Fitting a minibinder to a Vibrio hydrolase

The binder covers a mostly helical surface of the haloacid dehalogenase-like hydrolase from Vibrio ostreicida, where nonpolar side chains lie among lysines and arginines.

Target sequence: MKSIAIFDFDETLIMHNSLPKLFGRFVARSRFPLYIASALFDRRIMSGQYRKLIKEKLYRKALKGKSRKVVFEAGYQVCASLRPIPEVVAEMFRQHHAGVEIWIVTASPQEFVQGVVEGLDWPVKKVIGTSLNHRNDILDGTYNIECEYDEKVARFHTENAKHGDNIVVVASYGNPPQDEAVVHLGLDRYFVESGQLRQLSH

Starting binder, 71 residues: MEKLGDMSYEEFREEAKEFLEEIKEEDPELYKRMSKGDSEETPFEKAVKAMYKKQKNFTYDEIFDIFGLGR

Modelled complex:
Amino acid sequence: MKSIAIFDFDETLIMHNSLPKLFGRFVARSRFPLYIASALFDRRIMSGQYRKLIKEKLYRKALKGKSRKVVFEAGYQVCASLRPIPEVVAEMFRQHHAGVEIWIVTASPQEFVQGVVEGLDWPVKKVIGTSLNHRNDILDGTYNIECEYDEKVARFHTENAKHGDNIVVVASYGNPPQDEAVVHLGLDRYFVESGQLRQLSH
Amino acid sequence: MEKLGDMSYEEFREEAKEFLEEIKEEDPELYKRMSKGDSEETPFEKAVKAMYKKQKNFTYDEIFDIFGLGR
Repeated sequence: MKSIAIFDFDETLIMHNSLPKLFGRFVARSRFPLYIASALFDRRIMSGQYRKLIKEKLYRKALKGKSRKVVFEAGYQVCASLRPIPEVVAEMFRQHHAGVEIWIVTASPQEFVQGVVEGLDWPVKKVIGTSLNHRNDILDGTYNIECEYDEKVARFHTENAKHGDNIVVVASYGNPPQDEAVVHLGLDRYFVESGQLRQLSH
Repeated sequence: MEKLGDMSYEEFREEAKEFLEEIKEEDPELYKRMSKGDSEETPFEKAVKAMYKKQKNFTYDEIFDIFGLGR
């Protein structure tokens, strides 16, 4: 029997979204709005998924041709520029000191967040993040399914199925409202709002 | 934090020209859609102008958040 706690990363452990820090290492800051504008002209815009089209273009430009190691190193190098949420980080360490294994489940790229965690020396045992497509460790700039919303739950169950041990999720912490599903994996359930933990009833 | 308006419109427009040439090489179908239209001002040039005008007071991080790119 292994006790774990699940934390979202962006807007849960850190105050803001970390992706601009990743993309900003590889894409000129002046190009962000140009990629946003260009997506208006993509034929797939008729599907109503403008946000996804922008993200696909940024991932492709930023990461195509990079190694997975380069993405990890980017996380390691930008970690000091991220702004941890003190109350949430304190809760992560409290759980760790209580013998609870810390897992992060995040929409951010897995290698990037692994690098951040390493650079911050956080007691995170496992990072489940967006899986970047690659061949021989070289990224093609695409991903299959972002690890967001309900996919976080699917990805947790996929990873949990690899373990021979029974796992108990004693607590889960996320950002409302998108983390509703993943937060319900925990016996104790928390949303992070305005830099503070709020325990959900039941 | 750096705002879009910290870059002049002229600088942003020149960046947009270079960007468009990259798209022409990388994604010819997207290029055609961005360039199709009136001979005087392309649809993309109109979008670049509108974006600068409406978003110049936002940082790039704020623009990222407005479009929900980190969710």

All structures and binding effects here come from computation rather than experiment.

The binder's first helix lies along target S30, R31, L34 and Y35. Its second and third helices meet around target F41, and its fourth reaches from target P20 to R51 and I54. Each mutant is made from the best design so far and compared with it, and every swap is in the binder.

What does L69->R do in the fourth helix? The mutant ranks far lower. Leucine rests against target R51 and I54, with a backbone hydrogen bond to target K55. Arginine gives these up and touches target E11 as the binder shifts. A positive charge probably sits poorly in the leucine's partly basic niche.

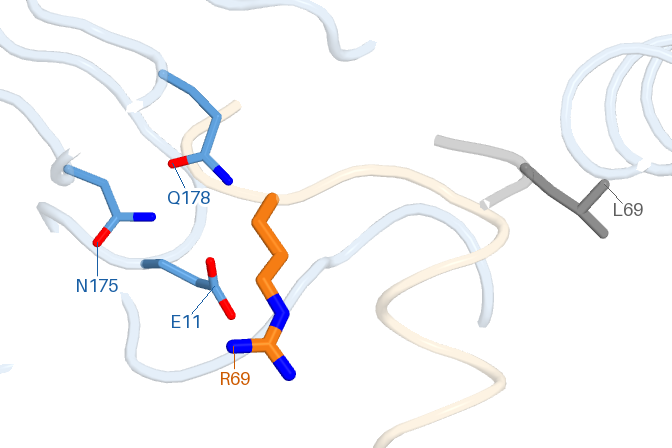
L69->R near target E11, N175 and Q178, with the old side chain gray, the new one orange and target residues blue. Dashes in these pictures mark polar contacts in a single prediction; the text counts only contacts that most of the models share.

How does E15->I + L30->H fare? It is computed to be strongly unfavorable, and no reliable bound arrangement emerges. Binder E15 normally makes a hydrogen bond to target S30 and a salt bridge to target R31, while binder L30 leans on target F41 and D42. Disturbing either site could be responsible.

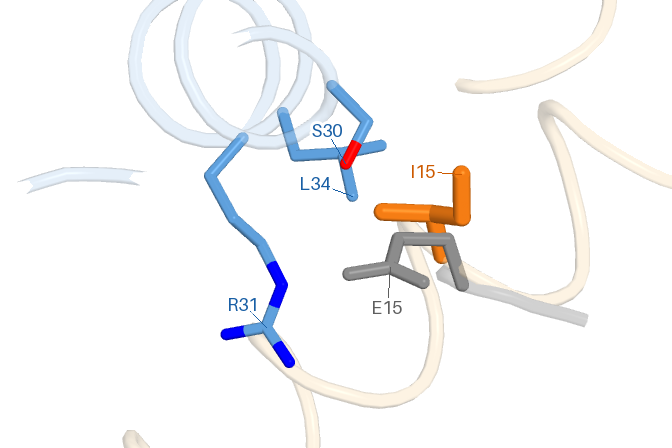
E15->I with target S30, R31 and L34.

What if two side chains shrink, in P43->A + L69->A? This is expected to reduce affinity sharply. Binder A43 lacks the proline's steady contact with target F41, and binder A69 only grazes target R51. The binder moves, and its F44 leaves target A37 and F41. Lost nonpolar contact is a plausible cause, though neither swap is isolated.

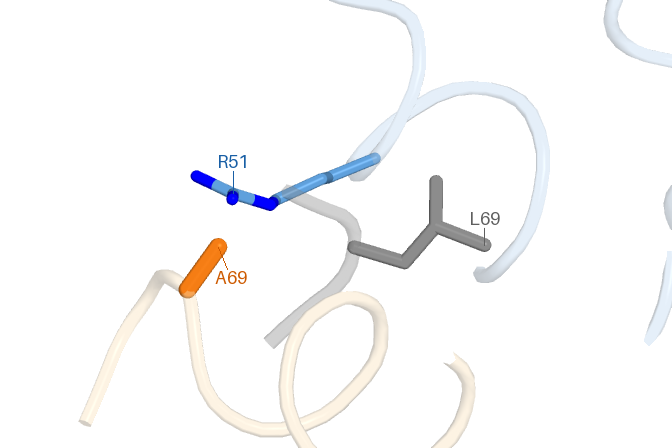
L69->A beside target R51.

Where does R33->M + D61->Q rank? About level with the start, so it is not kept. Methionine stays against target F41 but loses the arginine's hydrogen bond to that backbone and its contact with target R43. Glutamine settles against target P20, which the aspartate only brushed. The effects may be small, or may cancel.

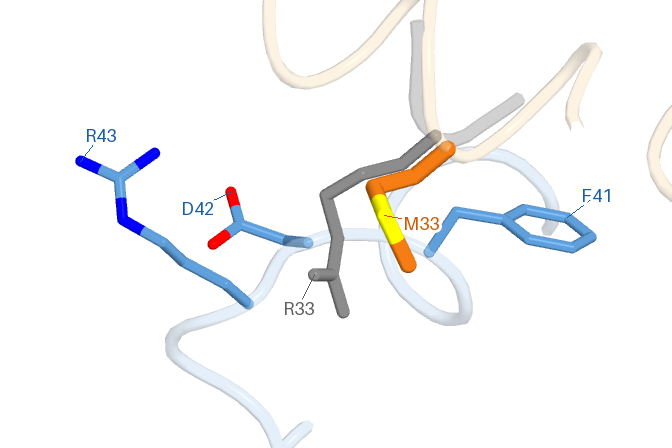
R33->M with target F41, D42 and R43.

What comes of F67->M? Predicted affinity is essentially unchanged, and phenylalanine stays. Its ring touches target I36, Y50 and I54, and methionine retains I36 and Y50. A flexible nonpolar chain seems an adequate stand-in at this spot on the fourth helix.

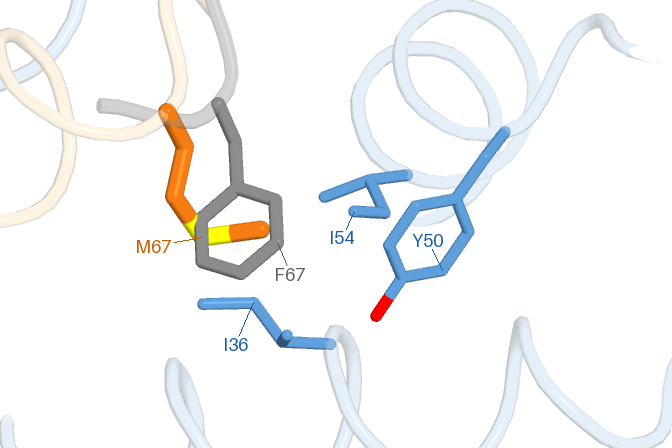
F67->M among target I36, Y50 and I54.

And M34->F + F64->L? The pair ranks much lower. The new ring at binder position 34 meets target S38 and F41, as methionine does. At binder position 64, leucine keeps target P20 but trades L19 and F23 for F32. The stiffer, bulkier side chain at 34 may fit poorly, but the contacts do not settle the cause.

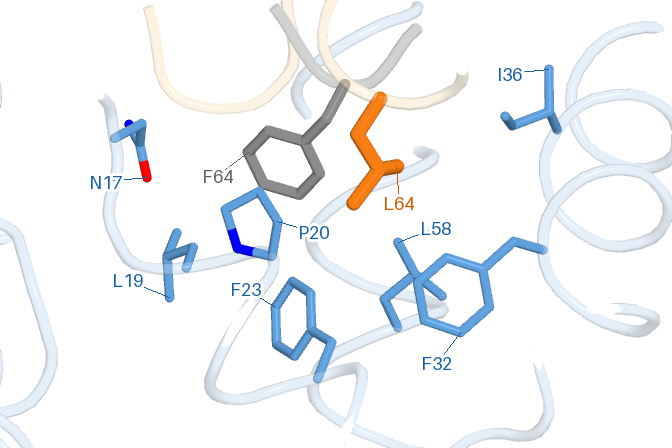
F64->L with target L19, P20, F23 and F32.

What happens when the first helix changes charge through E15->Q + E22->K? A large reduction in affinity is expected, and the binder can no longer be placed with confidence. Both glutamates form salt bridges with target R31. Neutralizing one and reversing the other probably turns local attraction into repulsion.

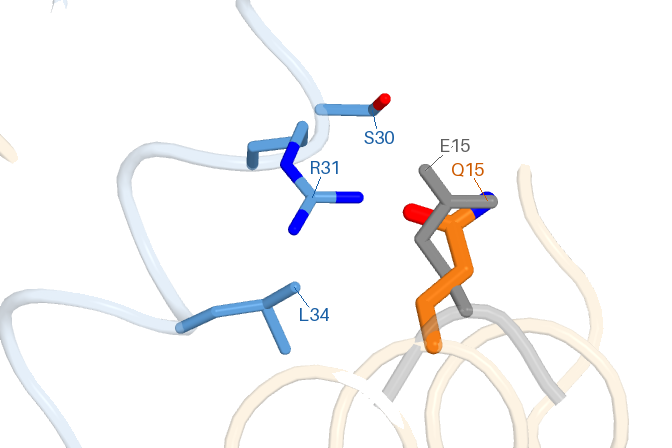
E15->Q near target S30, R31 and L34.

How does the same helix take F19->L? The swap is computed to be unfavorable. Phenylalanine spans target R31, L34, Y35 and S38. Leucine no longer reaches S38, and binder E15 loses its hydrogen bond to target S30. The smaller side chain appears to cover this patch less well.

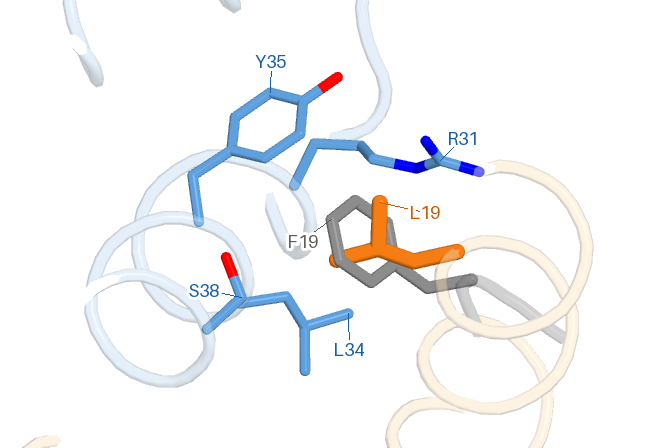
F19->L against target R31, L34, Y35 and S38.

What about F19->S? This mutant ranks far lower, with no dependable placement on the target. Small, polar serine presumably cannot replace the broad nonpolar face that the ring offers to target L34 and Y35.

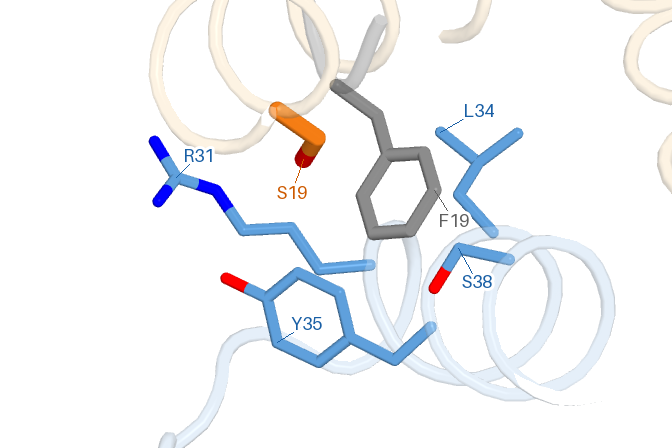
F19->S with target R31, L34, Y35 and S38.

What does A47->V do in the third helix? It is expected to enhance affinity, and the mutant becomes the best design so far. Alanine touches only target F41, whereas valine also reaches target A37 and L40, and nearby binder F44 and V48 pick up target L34. Although some contacts elsewhere lapse, the added methyl groups seem to fill spare room against a nonpolar stretch of helix.

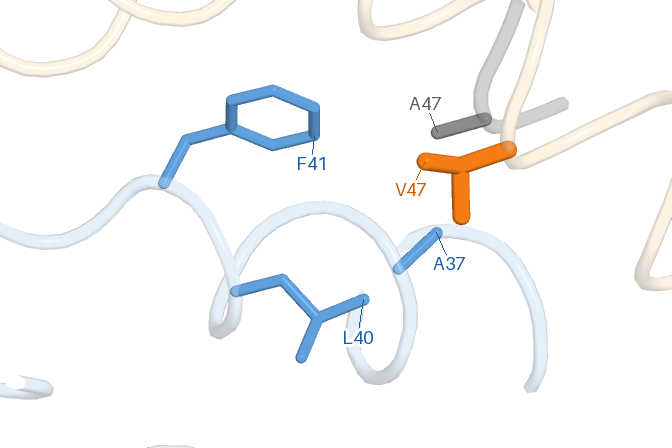
A47->V beside target A37, L40 and F41.

With binder V47 in place, how does F19->Y fare? It is computed to be highly unfavorable. Tyrosine keeps target L34, Y35 and S38 and adds hydrogen bonds to target S38 and K57, but loses target R31. Those bonds may not repay the cost of taking a hydroxyl out of water and making room for it.

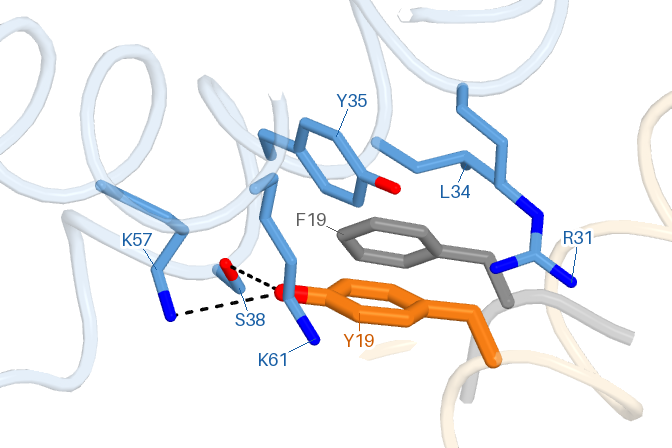
F19->Y with target R31, L34, Y35, S38 and K57.

What follows from L30->F + G70->D? The mutant ranks far below the best design so far. Phenylalanine touches target S38 and F41 in place of F41 and D42, while binder R33 and P43 stop resting on F41, which suggests crowding. The aspartate engages target N17, including through a backbone hydrogen bond, but brings negative charge near target E11. Either swap could carry the penalty.

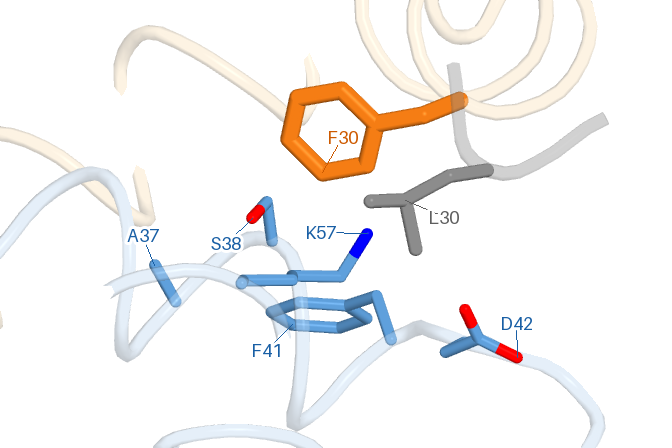
L30->F near target S38, F41 and D42.

How about V48->D + R71->L? It is expected to reduce affinity greatly, and the binder's position becomes uncertain. Binder V48 lies against target L34, an unlikely partner for a carboxylate. Binder R71 has a salt bridge to target E11 in the best design so far, which leucine cannot make. Both changes may contribute.

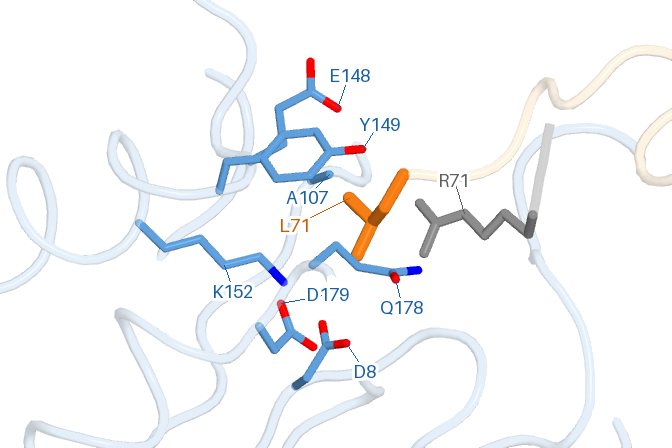
R71->L with target D8, E148, Y149, Q178 and D179.

What is the effect of Y60->R? It ranks lower. Tyrosine covers target R29, S30 and P33, while arginine meets target G24, R29 and F32. Salt bridges from binder E18 to target R31 and from binder E26 to target K61 also disappear. An aromatic ring probably suits this arginine-rich stretch better than another positive charge.

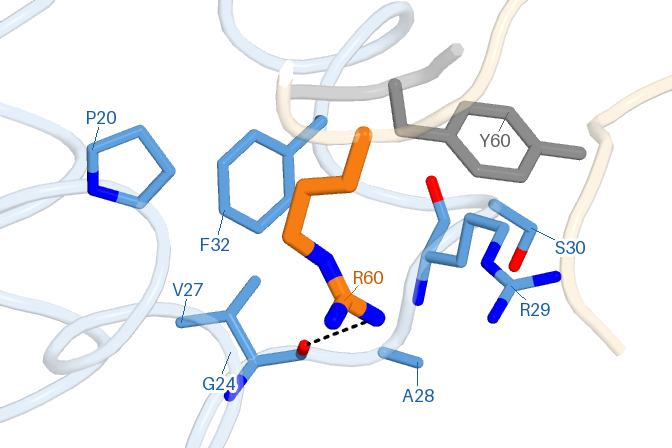
Y60->R among target G24, R29, S30 and F32.

Where does K17->E + F64->L land? It ranks higher, and both swaps join V47 in the best design so far. Leucine keeps target P20 and L58 and exchanges target L19, F23 and I54 for F32 and I36, while binder L69 picks up target L19. Binder position 17 makes no lasting contact either way, though glutamate may complement the basic surface from a distance. Neither swap can be credited alone. The earlier mutant with F64->L had a different partner swap and lacked V47, so context seems to matter.

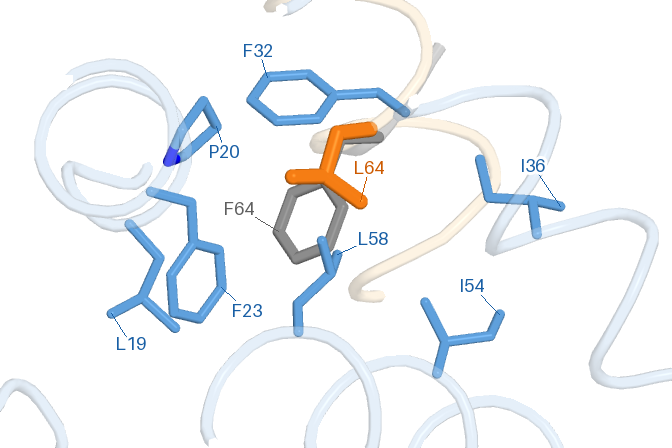
F64->L with target L19, P20, F23, F32, I36, I54 and L58.

What does E15->M do to this design? It is computed to be roughly neutral and is not adopted. Methionine gives up the hydrogen bond to target S30 and the salt bridge to target R31, but lies along both residues and target L34. Nonpolar contact apparently compensates, so losing this charge alone may not explain the earlier results at position 15.

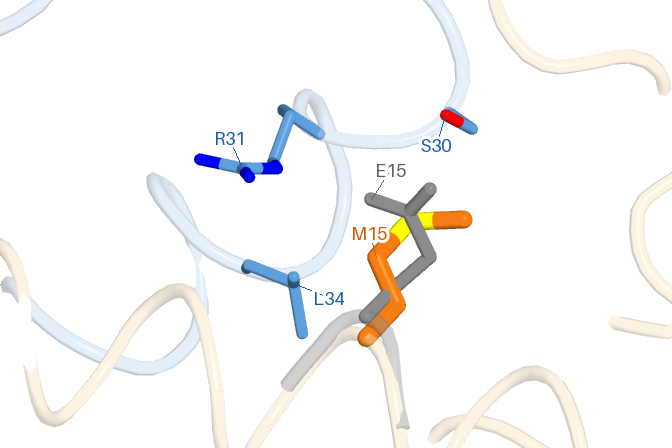
E15->M beside target S30, R31 and L34.

How does F12->L + P43->A compare? It ranks about the same, and neither swap is carried forward. Phenylalanine sits against target P33 and L34, whereas leucine merely skims target S30 and L34. Alanine this time preserves the contact with target F41. Binder F44 and V48 regain target L34, perhaps offsetting the missing ring.

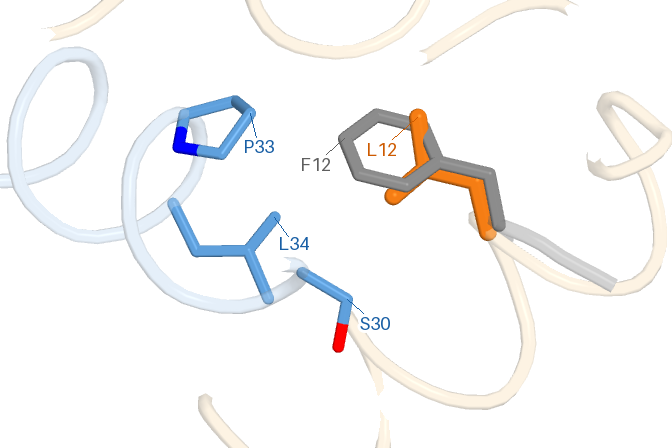
F12->L near target S30, P33 and L34.

What about F19->L + F44->I? The combination is computed to be very unfavorable and yields no trustworthy bound structure. It removes the ring covering target R31, L34, Y35 and S38 along with the ring against target A37 and F41. Since F19->L alone ranks lower in the starting design, it probably contributes here too.

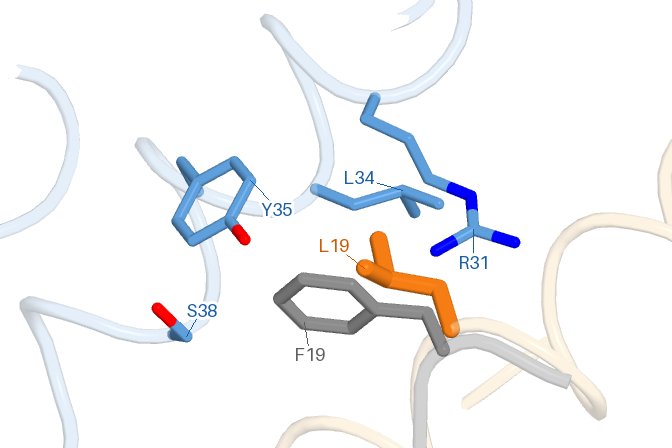
F19->L with target R31, L34, Y35 and S38.

The best design overall carries K17->E + A47->V + F64->L. It ranks far higher than the start, and its interface is predicted with confidence.

Final sequence: MEKLGDMSYEEFREEAEEFLEEIKEEDPELYKRMSKGDSEETPFEKVVKAMYKKQKNFTYDEILDIFGLGR

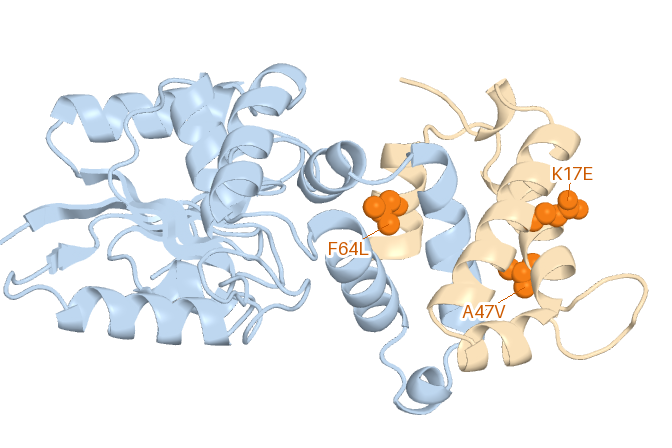
The whole final complex, with the target pale blue, the binder pale orange and side chains that differ from the start as orange spheres.

The predictions favor a closely fitted nonpolar cover over the target helix from P33 to F41. Binder position 19 does best with phenylalanine, and position 47 with valine against target A37, L40 and F41. Binder L30, M34 and F44 complete the cluster around target F41, although none is tested alone. On the fourth helix, the predictions favor tyrosine at 60, leucine at 69 and, in the company of binder E17 and V47, leucine at 64. Around this core, binder E15, E18 and E22 pair with target R31, and binder R71 with target E11. Binder positions 12, 15 and 67 appear to have some freedom.

The predictions argue against a smaller or hydroxyl-bearing side chain at binder position 19, and against arginine at 60 or 69. With less certainty, since the swaps come in pairs, they also discourage aromatic rings at binder positions 30 and 34, an acid at 48, and positive charge facing target R31.